User: What chemical problem does this site on thiosulfate sulfurtransferase like domain containing 1 pose for a nanobody?

Model: The largely helical surface mixes nonpolar side chains with charged and polar ones. Covering the former is favorable, but taking water from the latter is costly unless they find new partners. Nothing here has been made or tested; structures and binding outcomes alike are computed.

User: These are the starting sequences, each numbered sequentially rather than by an antibody scheme.

Target, from Boreoeutheria: MAGGSRAPSPAPTVSLPELRSLLASGQARLIDVRSREEVAAGTIPGALNIPVSELESALQMEPAAFQALYSAEKPKREDENLIFFCQVGKRGSQATQLARGLGYTGARNYAGAYREWLEKDG

Binder: QVQLVESGGGLVQAGGSLRLSCAASGIISSILMMGWYRQAPGKERELVAGIVIFRDKEYYADSVKGRFTISRDNAKNTVYLQMNSLKPEDTAVYYCAAYLIEGPAQPYWGQGTQVTVSS

Modelled complex:
């Protein structure tokens, strides 16, 4: 029993430089947790959109249903670089904590979020 | 909270067709996807077709592609499975399923309808 087991740890994060490196090497699985309306206006290339309101069910549903709903392979719990982001950081942190609670221990939050991505030209 | 009622099952000869219906009632505005599963004796329940409500996108398992068609009547909150060129290996209980936004990880299930395909 670890000393932090009763309260959630702060969501671990990834910086933009590290995110760029992981994307360039094909090592990141990127999830945009904004609403579908927000993502229709643009997202980080290669990101899968799973609105935060759907995430708990999405990560627990059977793989065939996930594939049917999101047109993508369901993340495996052992995936090391499952990265969530939103517009400004809050929903991404929420998503990361949720995923880690479901056993996705490699989940991290891109806290700079889509706002930073747009400001820094990706 | 969501109730699903299937109909249309029955006995049919190989090569024949059947059309299944699934009427949804209750809190249907939160349905994200509806689908059809089947379970043959001694086998696990498998997703054979699905339709994603918000973008009207269809999914088919490889074993039924080209033979089964899922469709939706928005006015009646009903999903259909048209099953053509039926084979004995399609024999199963067919279940309608609904996945909800912020709902449980498991879908809501209908009661099931038997489809039997004779040689």

Is p.Leu32Ile in CDR1, together with p.Tyr99Phe in CDR3, likely to gain or lose affinity?

Model: It is predicted to lose a great deal. Binder Ile32 keeps leucine's contacts with target Glu54 and Leu69. Binder Phe99, lacking tyrosine's hydroxyl, keeps target Ala65 but loses Met61, and binder Arg55 loses its hydrogen bond to target Ser71. Either replacement could be responsible. The starting design remains the running best.

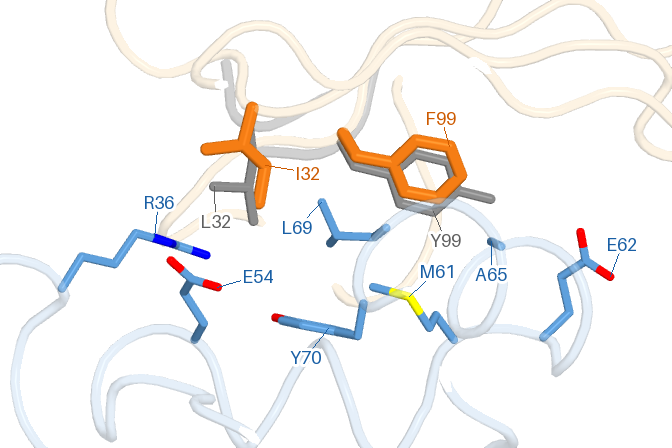
The p.Leu32Ile and p.Tyr99Phe replacements near target Glu54, Met61, Ala65 and Leu69, with old side chains gray, new ones orange and target residues blue. Dashes in these pictures mark polar contacts in a single prediction; a bond that most other predictions lack is treated as absent in the text.

User: Does p.Glu102Asn, in CDR3, improve the fit?

Model: No, predicted binding is about unchanged, so it is not kept. Both side chains rest against target Ser53, suggesting that this contact needs no negative charge.

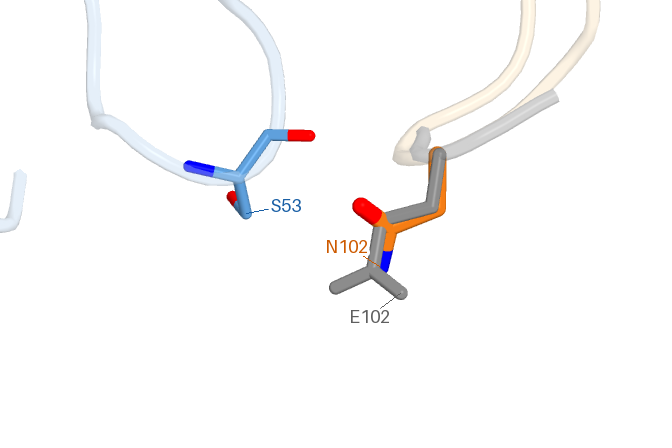
The p.Glu102Asn replacement beside target Ser53.

User: Should p.Arg55Tyr, in CDR2, bind worse than the running best?

Model: No, it is predicted to bind about the same, and is not kept. Arginine's hydrogen bonds to target Ser71 and the Leu69 backbone give way to a tyrosine ring against target Arg36. Binder Phe54 also reaches target Glu37, and binder Ala105 reaches target Met61. The new contacts may offset the lost bonds.

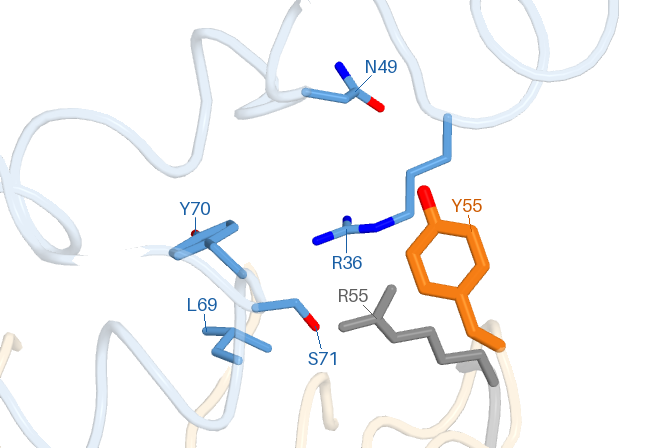
The p.Arg55Tyr replacement with target Arg36, Leu69 and Ser71.

User: Is binding better after p.Leu32Phe?

Model: No, it is predicted to be far worse. Leucine lies against target Glu54 and Leu69, whereas the phenylalanine variant cannot be placed reliably. The rigid ring may be too bulky there.

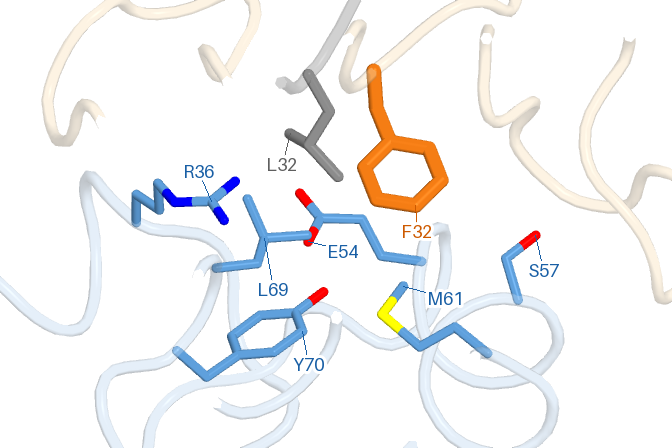
The p.Leu32Phe replacement near target Glu54 and Leu69.

User: Is binding enhanced by p.Phe54His with p.Arg55Tyr, both in CDR2?

Model: No, predicted binding is diminished. Binder Phe54 lies against target Arg36, but histidine finds no stable partner. Binder Tyr55 again trades arginine's hydrogen bonds for contact with target Arg36, while binder Lys57 bonds to the target Leu69 backbone. Since p.Arg55Tyr alone is neutral, the more polar histidine is the likelier cause.

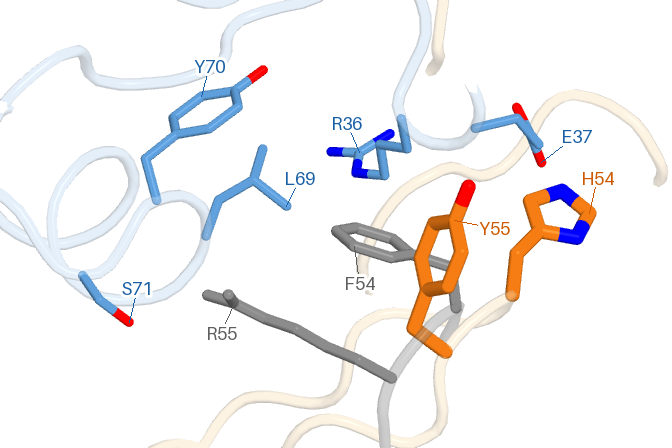
The p.Phe54His and p.Arg55Tyr replacements near target Arg36, Leu69 and Ser71.

User: Would p.Met33Trp in CDR1, plus p.Arg55Ala, gain or lose affinity?

Model: The prediction is a large loss. Binder Met33 covers target Ala65, Ala68 and Leu69, and binder Arg55 donates hydrogen bonds, but the variant has no trustworthy modelled arrangement. Tryptophan may crowd that nonpolar patch, though alanine's missing bonds could also matter.

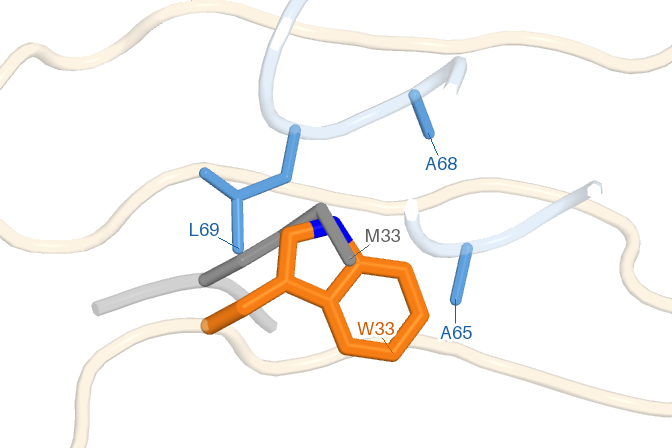
The p.Met33Trp replacement with target Ala65, Ala68 and Leu69.

User: Does p.Phe54Trp improve complementarity?

Model: No, predicted binding holds about level, so it is not kept. The larger ring still meets target Arg36, while binder Arg55 loses its bond to the target Leu69 backbone. Extra bulk seems tolerated here but unrewarded.

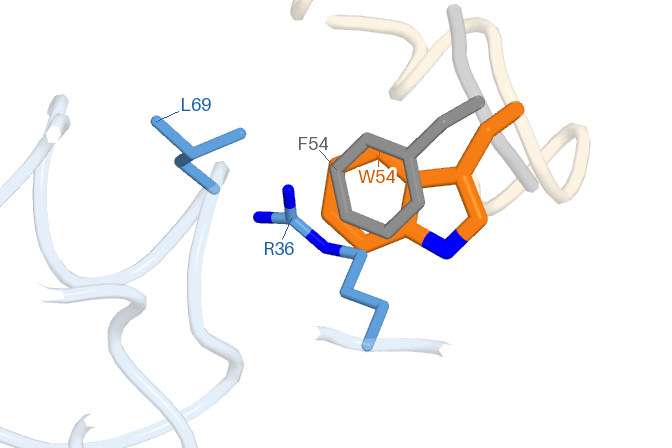
The p.Phe54Trp replacement near target Arg36 and Leu69.

User: Should p.Lys57Pro in CDR2, with p.Tyr99Arg, fall behind the running best?

Model: Yes, far behind in predicted binding. Binder position 57 only grazes target Ser71 either way. Binder Arg99 keeps target Met61 and forms a salt bridge with Glu62, but loses Ala65. Binder Leu47 picks up that alanine as binder Met33 leaves it, and binder Gly103 loses its backbone hydrogen bond to target Ser57. The salt bridge does not rescue the pair, though proline's backbone constraint could share the blame.

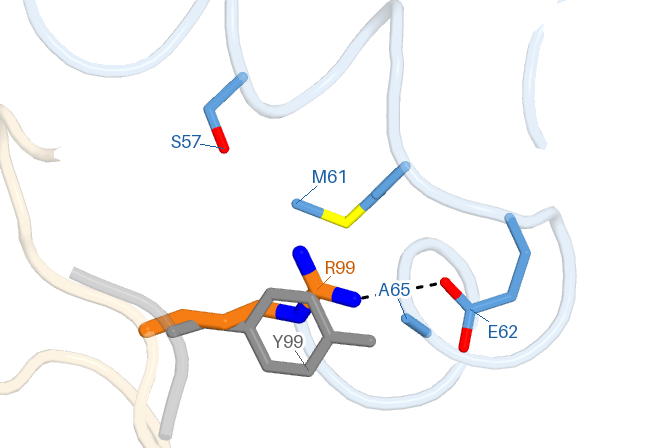
The p.Tyr99Arg replacement with target Met61, Glu62 and Ala65.

User: Is binding better after p.Tyr59Leu, in CDR2?

Model: No, it is predicted to be much worse. Tyrosine rests on target Ala68, and with leucine the binder's placement becomes uncertain. A broad, flat ring may cover that small side chain in a way branched leucine cannot.

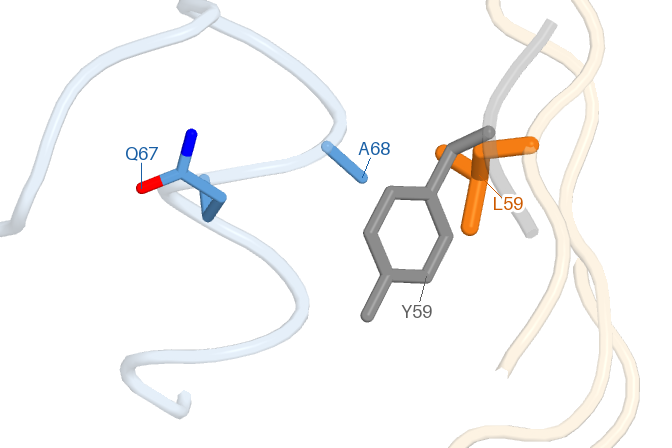
The p.Tyr59Leu replacement near target Gln67 and Ala68.

User: Does p.Pro104Leu, in CDR3, enhance binding?

Model: Yes, predicted binding is enhanced, and this becomes the running best. Proline only brushes target Ser57, whereas leucine reaches Ser57, Ala58, Met61 and Leu69. Burying this mostly nonpolar surface probably outweighs the losses: binder Leu32 leaves target Glu54, and binder framework Tyr37 loses both its contact and its hydrogen bond with target Glu62.

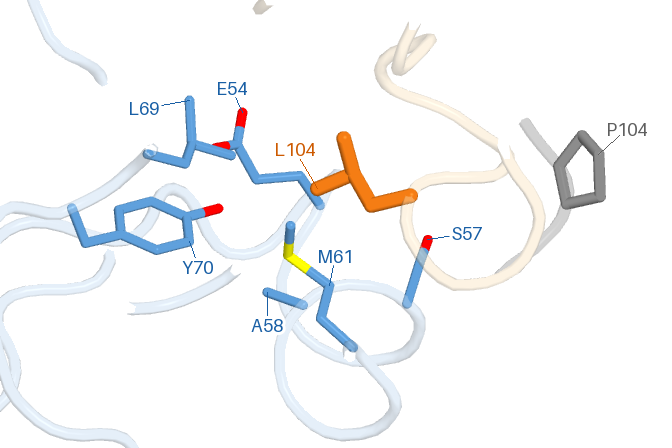
The p.Pro104Leu replacement near target Ser57, Ala58, Met61 and Leu69, with the old binder laid onto the new pose.

User: On that background, is p.Met33Leu with p.Gly103Asp, in CDR3, likely to gain or lose affinity?

Model: It is predicted to gain, and both replacements join the running best. Binder Leu33 covers target Ala65, Ala68 and Leu69 as methionine does, and binder Asp103, like glycine in this background, only skims target Ser57. Binder Tyr37 regains its hydrogen bond to target Glu62, and binder Leu104 extends to target Glu54. The interface may settle more snugly, but neither replacement can be credited alone.

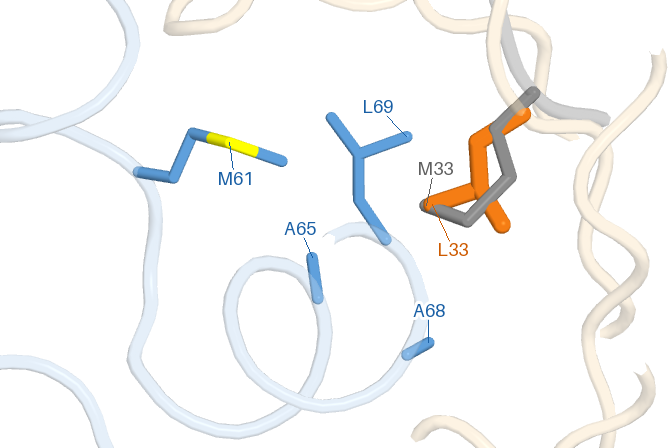
The p.Met33Leu replacement with target Ala65, Ala68 and Leu69.

User: Does p.Leu33Ala improve the fit?

Model: No, predicted binding worsens. Alanine gives up target Ala65 and Ala68 and hardly reaches Leu69, while binder Tyr37 loses its bond to target Glu62. A methyl group seems too short to cover this patch.

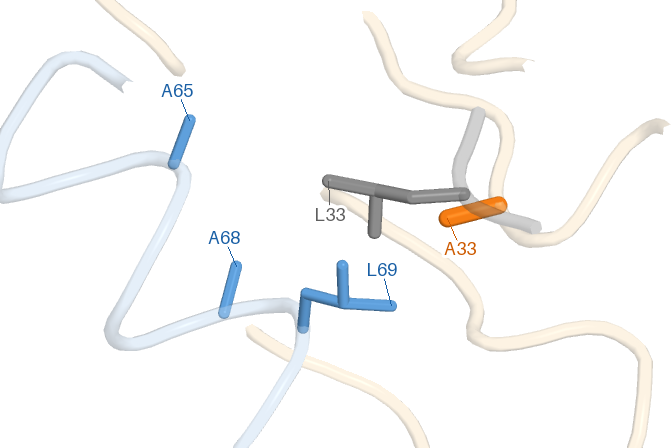
The p.Leu33Ala replacement near target Ala65, Ala68 and Leu69.

User: Should p.Leu32Glu, with p.Ala105Pro in CDR3, bind worse than the running best?

Model: Yes, far worse in the prediction. Binder Glu32 keeps little of leucine's contact with target Leu69, while binder Pro105 retains target Gln60 and adds Met61. Binder Phe54 leaves target Arg36, and binder Leu104 leaves target Glu54 and Ala58. A charge beside nonpolar surface could be costly, but proline may also distort the loop.

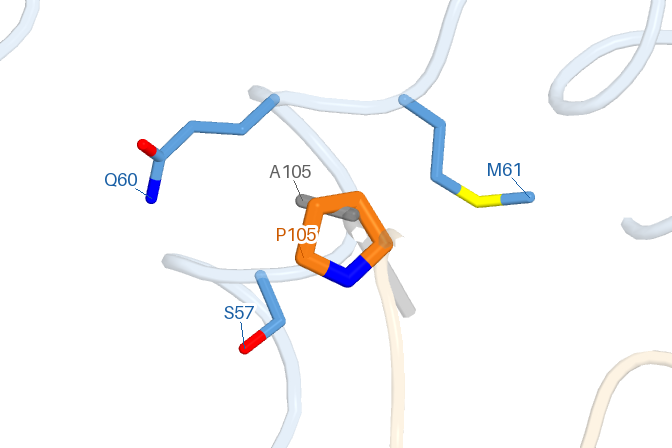
The p.Ala105Pro replacement with target Ser57, Gln60 and Met61.

User: Is binding better after p.Phe54Leu?

Model: No, it is predicted to stay about the same, and the running best keeps phenylalanine. Leucine scarcely reaches target Arg36, so a ring against that arginine appears dispensable. Hydrophobic character may matter more, which would also fit the tryptophan and histidine rounds.

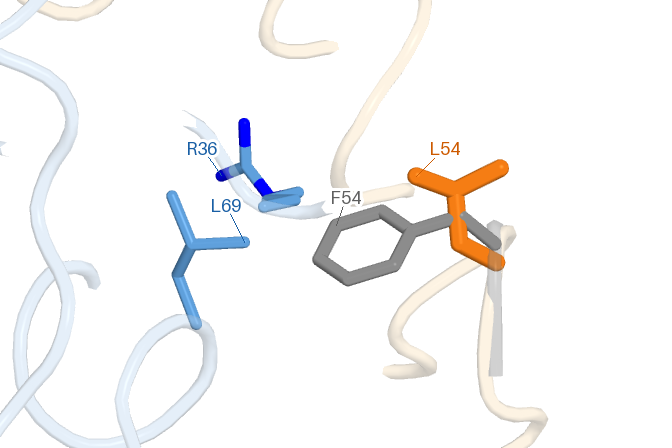
The p.Phe54Leu replacement near target Arg36 and Leu69.

User: Is binding enhanced by p.Leu32Phe with p.Phe54Gln?

Model: No, predicted binding is greatly diminished. The original side chains meet target Leu69 and Arg36 respectively, but the variant has no dependable modelled position. Since p.Leu32Phe alone does similar damage to the starting design, this says little about glutamine.

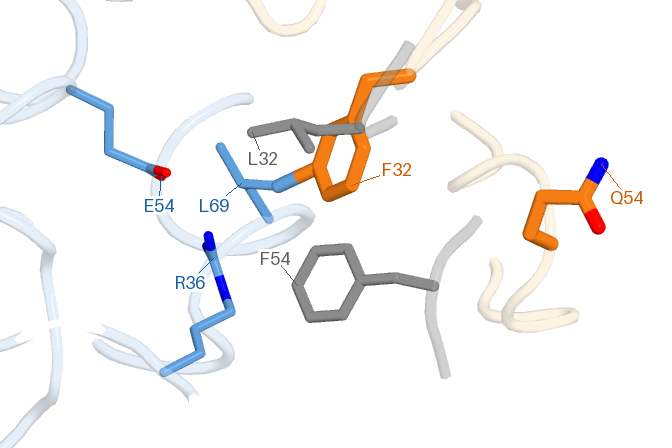
The p.Leu32Phe and p.Phe54Gln replacements near target Arg36, Glu54 and Leu69.

User: Would p.Leu104Gly gain or lose affinity?

Model: It is predicted to lose. Glycine keeps the backbone hydrogen bond to target Ser57 but gives up leucine's packing against target Glu54, Ser57, Ala58, Met61 and Leu69. Binder Leu32 now meets target Glu54, binder Phe54 meets target Leu69, and the binder Ile101 backbone bonds to target Ser57. These apparently cannot make up for the buried side chain.

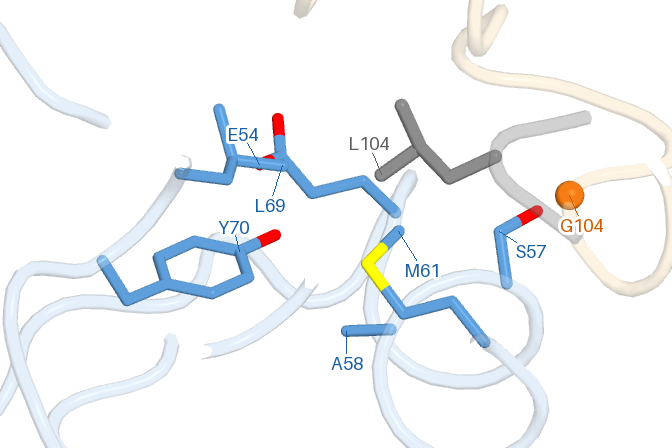
The p.Leu104Gly replacement with target Glu54, Ser57, Ala58, Met61 and Leu69.

User: Does p.Tyr99Ala improve complementarity?

Model: No, predicted binding worsens sharply. Tyrosine spans target Met61 and Ala65, and with alanine the complex cannot be modelled with confidence. Removing the ring probably leaves a gap. The phenylalanine and arginine variants each lose part of that span, though both carry a second replacement.

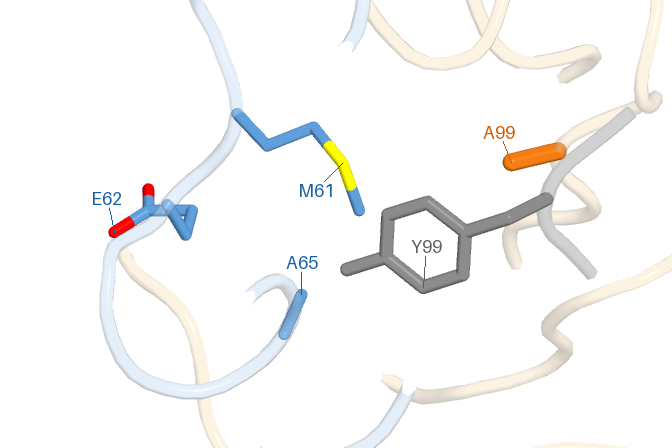
The p.Tyr99Ala replacement near target Met61, Glu62 and Ala65.

User: Should p.Lys57Leu, with p.Ile101Leu in CDR3, bind worse than the running best?

Model: No, predicted binding is about the same, and neither is kept. Binder position 57 remains at the fringe of target Ser71, and binder Leu101 lies against target Glu54 as isoleucine does. Neither the lysine's charge nor the isoleucine's branching seems essential.

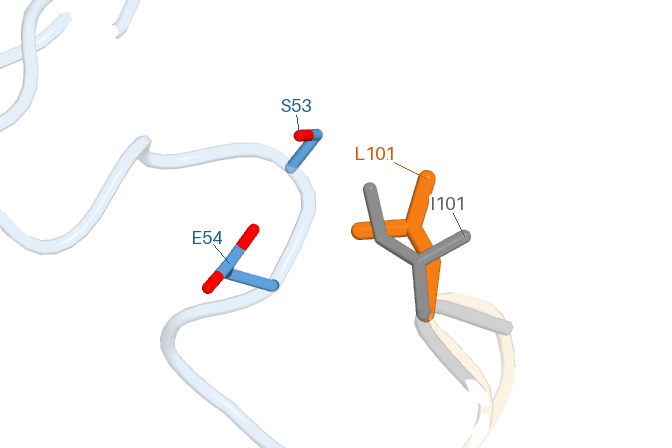
The p.Ile101Leu replacement near target Ser53 and Glu54.

User: Which design is best overall?

Model: The one carrying p.Met33Leu, p.Gly103Asp and p.Pro104Leu, which has a confidently modelled interface and is predicted to bind better than the start.

Final binder: QVQLVESGGGLVQAGGSLRLSCAASGIISSILLMGWYRQAPGKERELVAGIVIFRDKEYYADSVKGRFTISRDNAKNTVYLQMNSLKPEDTAVYYCAAYLIEDLAQPYWGQGTQVTVSS

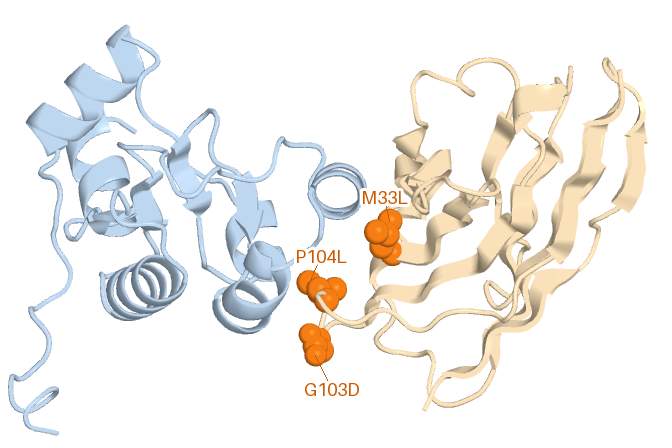
The whole final complex, with the target pale blue, the binder pale orange and side chains that differ from the start as orange spheres.

User: What does this target want from a binder?

Model: The predictions favor close nonpolar coverage of target Ala58, Met61, Ala65, Ala68 and Leu69. On the binder, that means leucine at 104 and 32, a medium-sized aliphatic side chain at 33, and tyrosines at 59 and 99. Hydrogen bonds from binder Tyr37 to target Glu62 and from the binder Leu104 backbone to target Ser57 accompany this packing. Binder position 54 accepts several hydrophobic side chains, while 55, 57, 101 and 102 show some latitude.

The predictions disfavor shrinking binder positions 33, 99 or 104, putting phenylalanine at 32 or leucine at 59, and probably histidine at 54. Tryptophan at 33, isoleucine or glutamate at 32, and phenylalanine or arginine at 99 are also suspect, though each appears only alongside another replacement.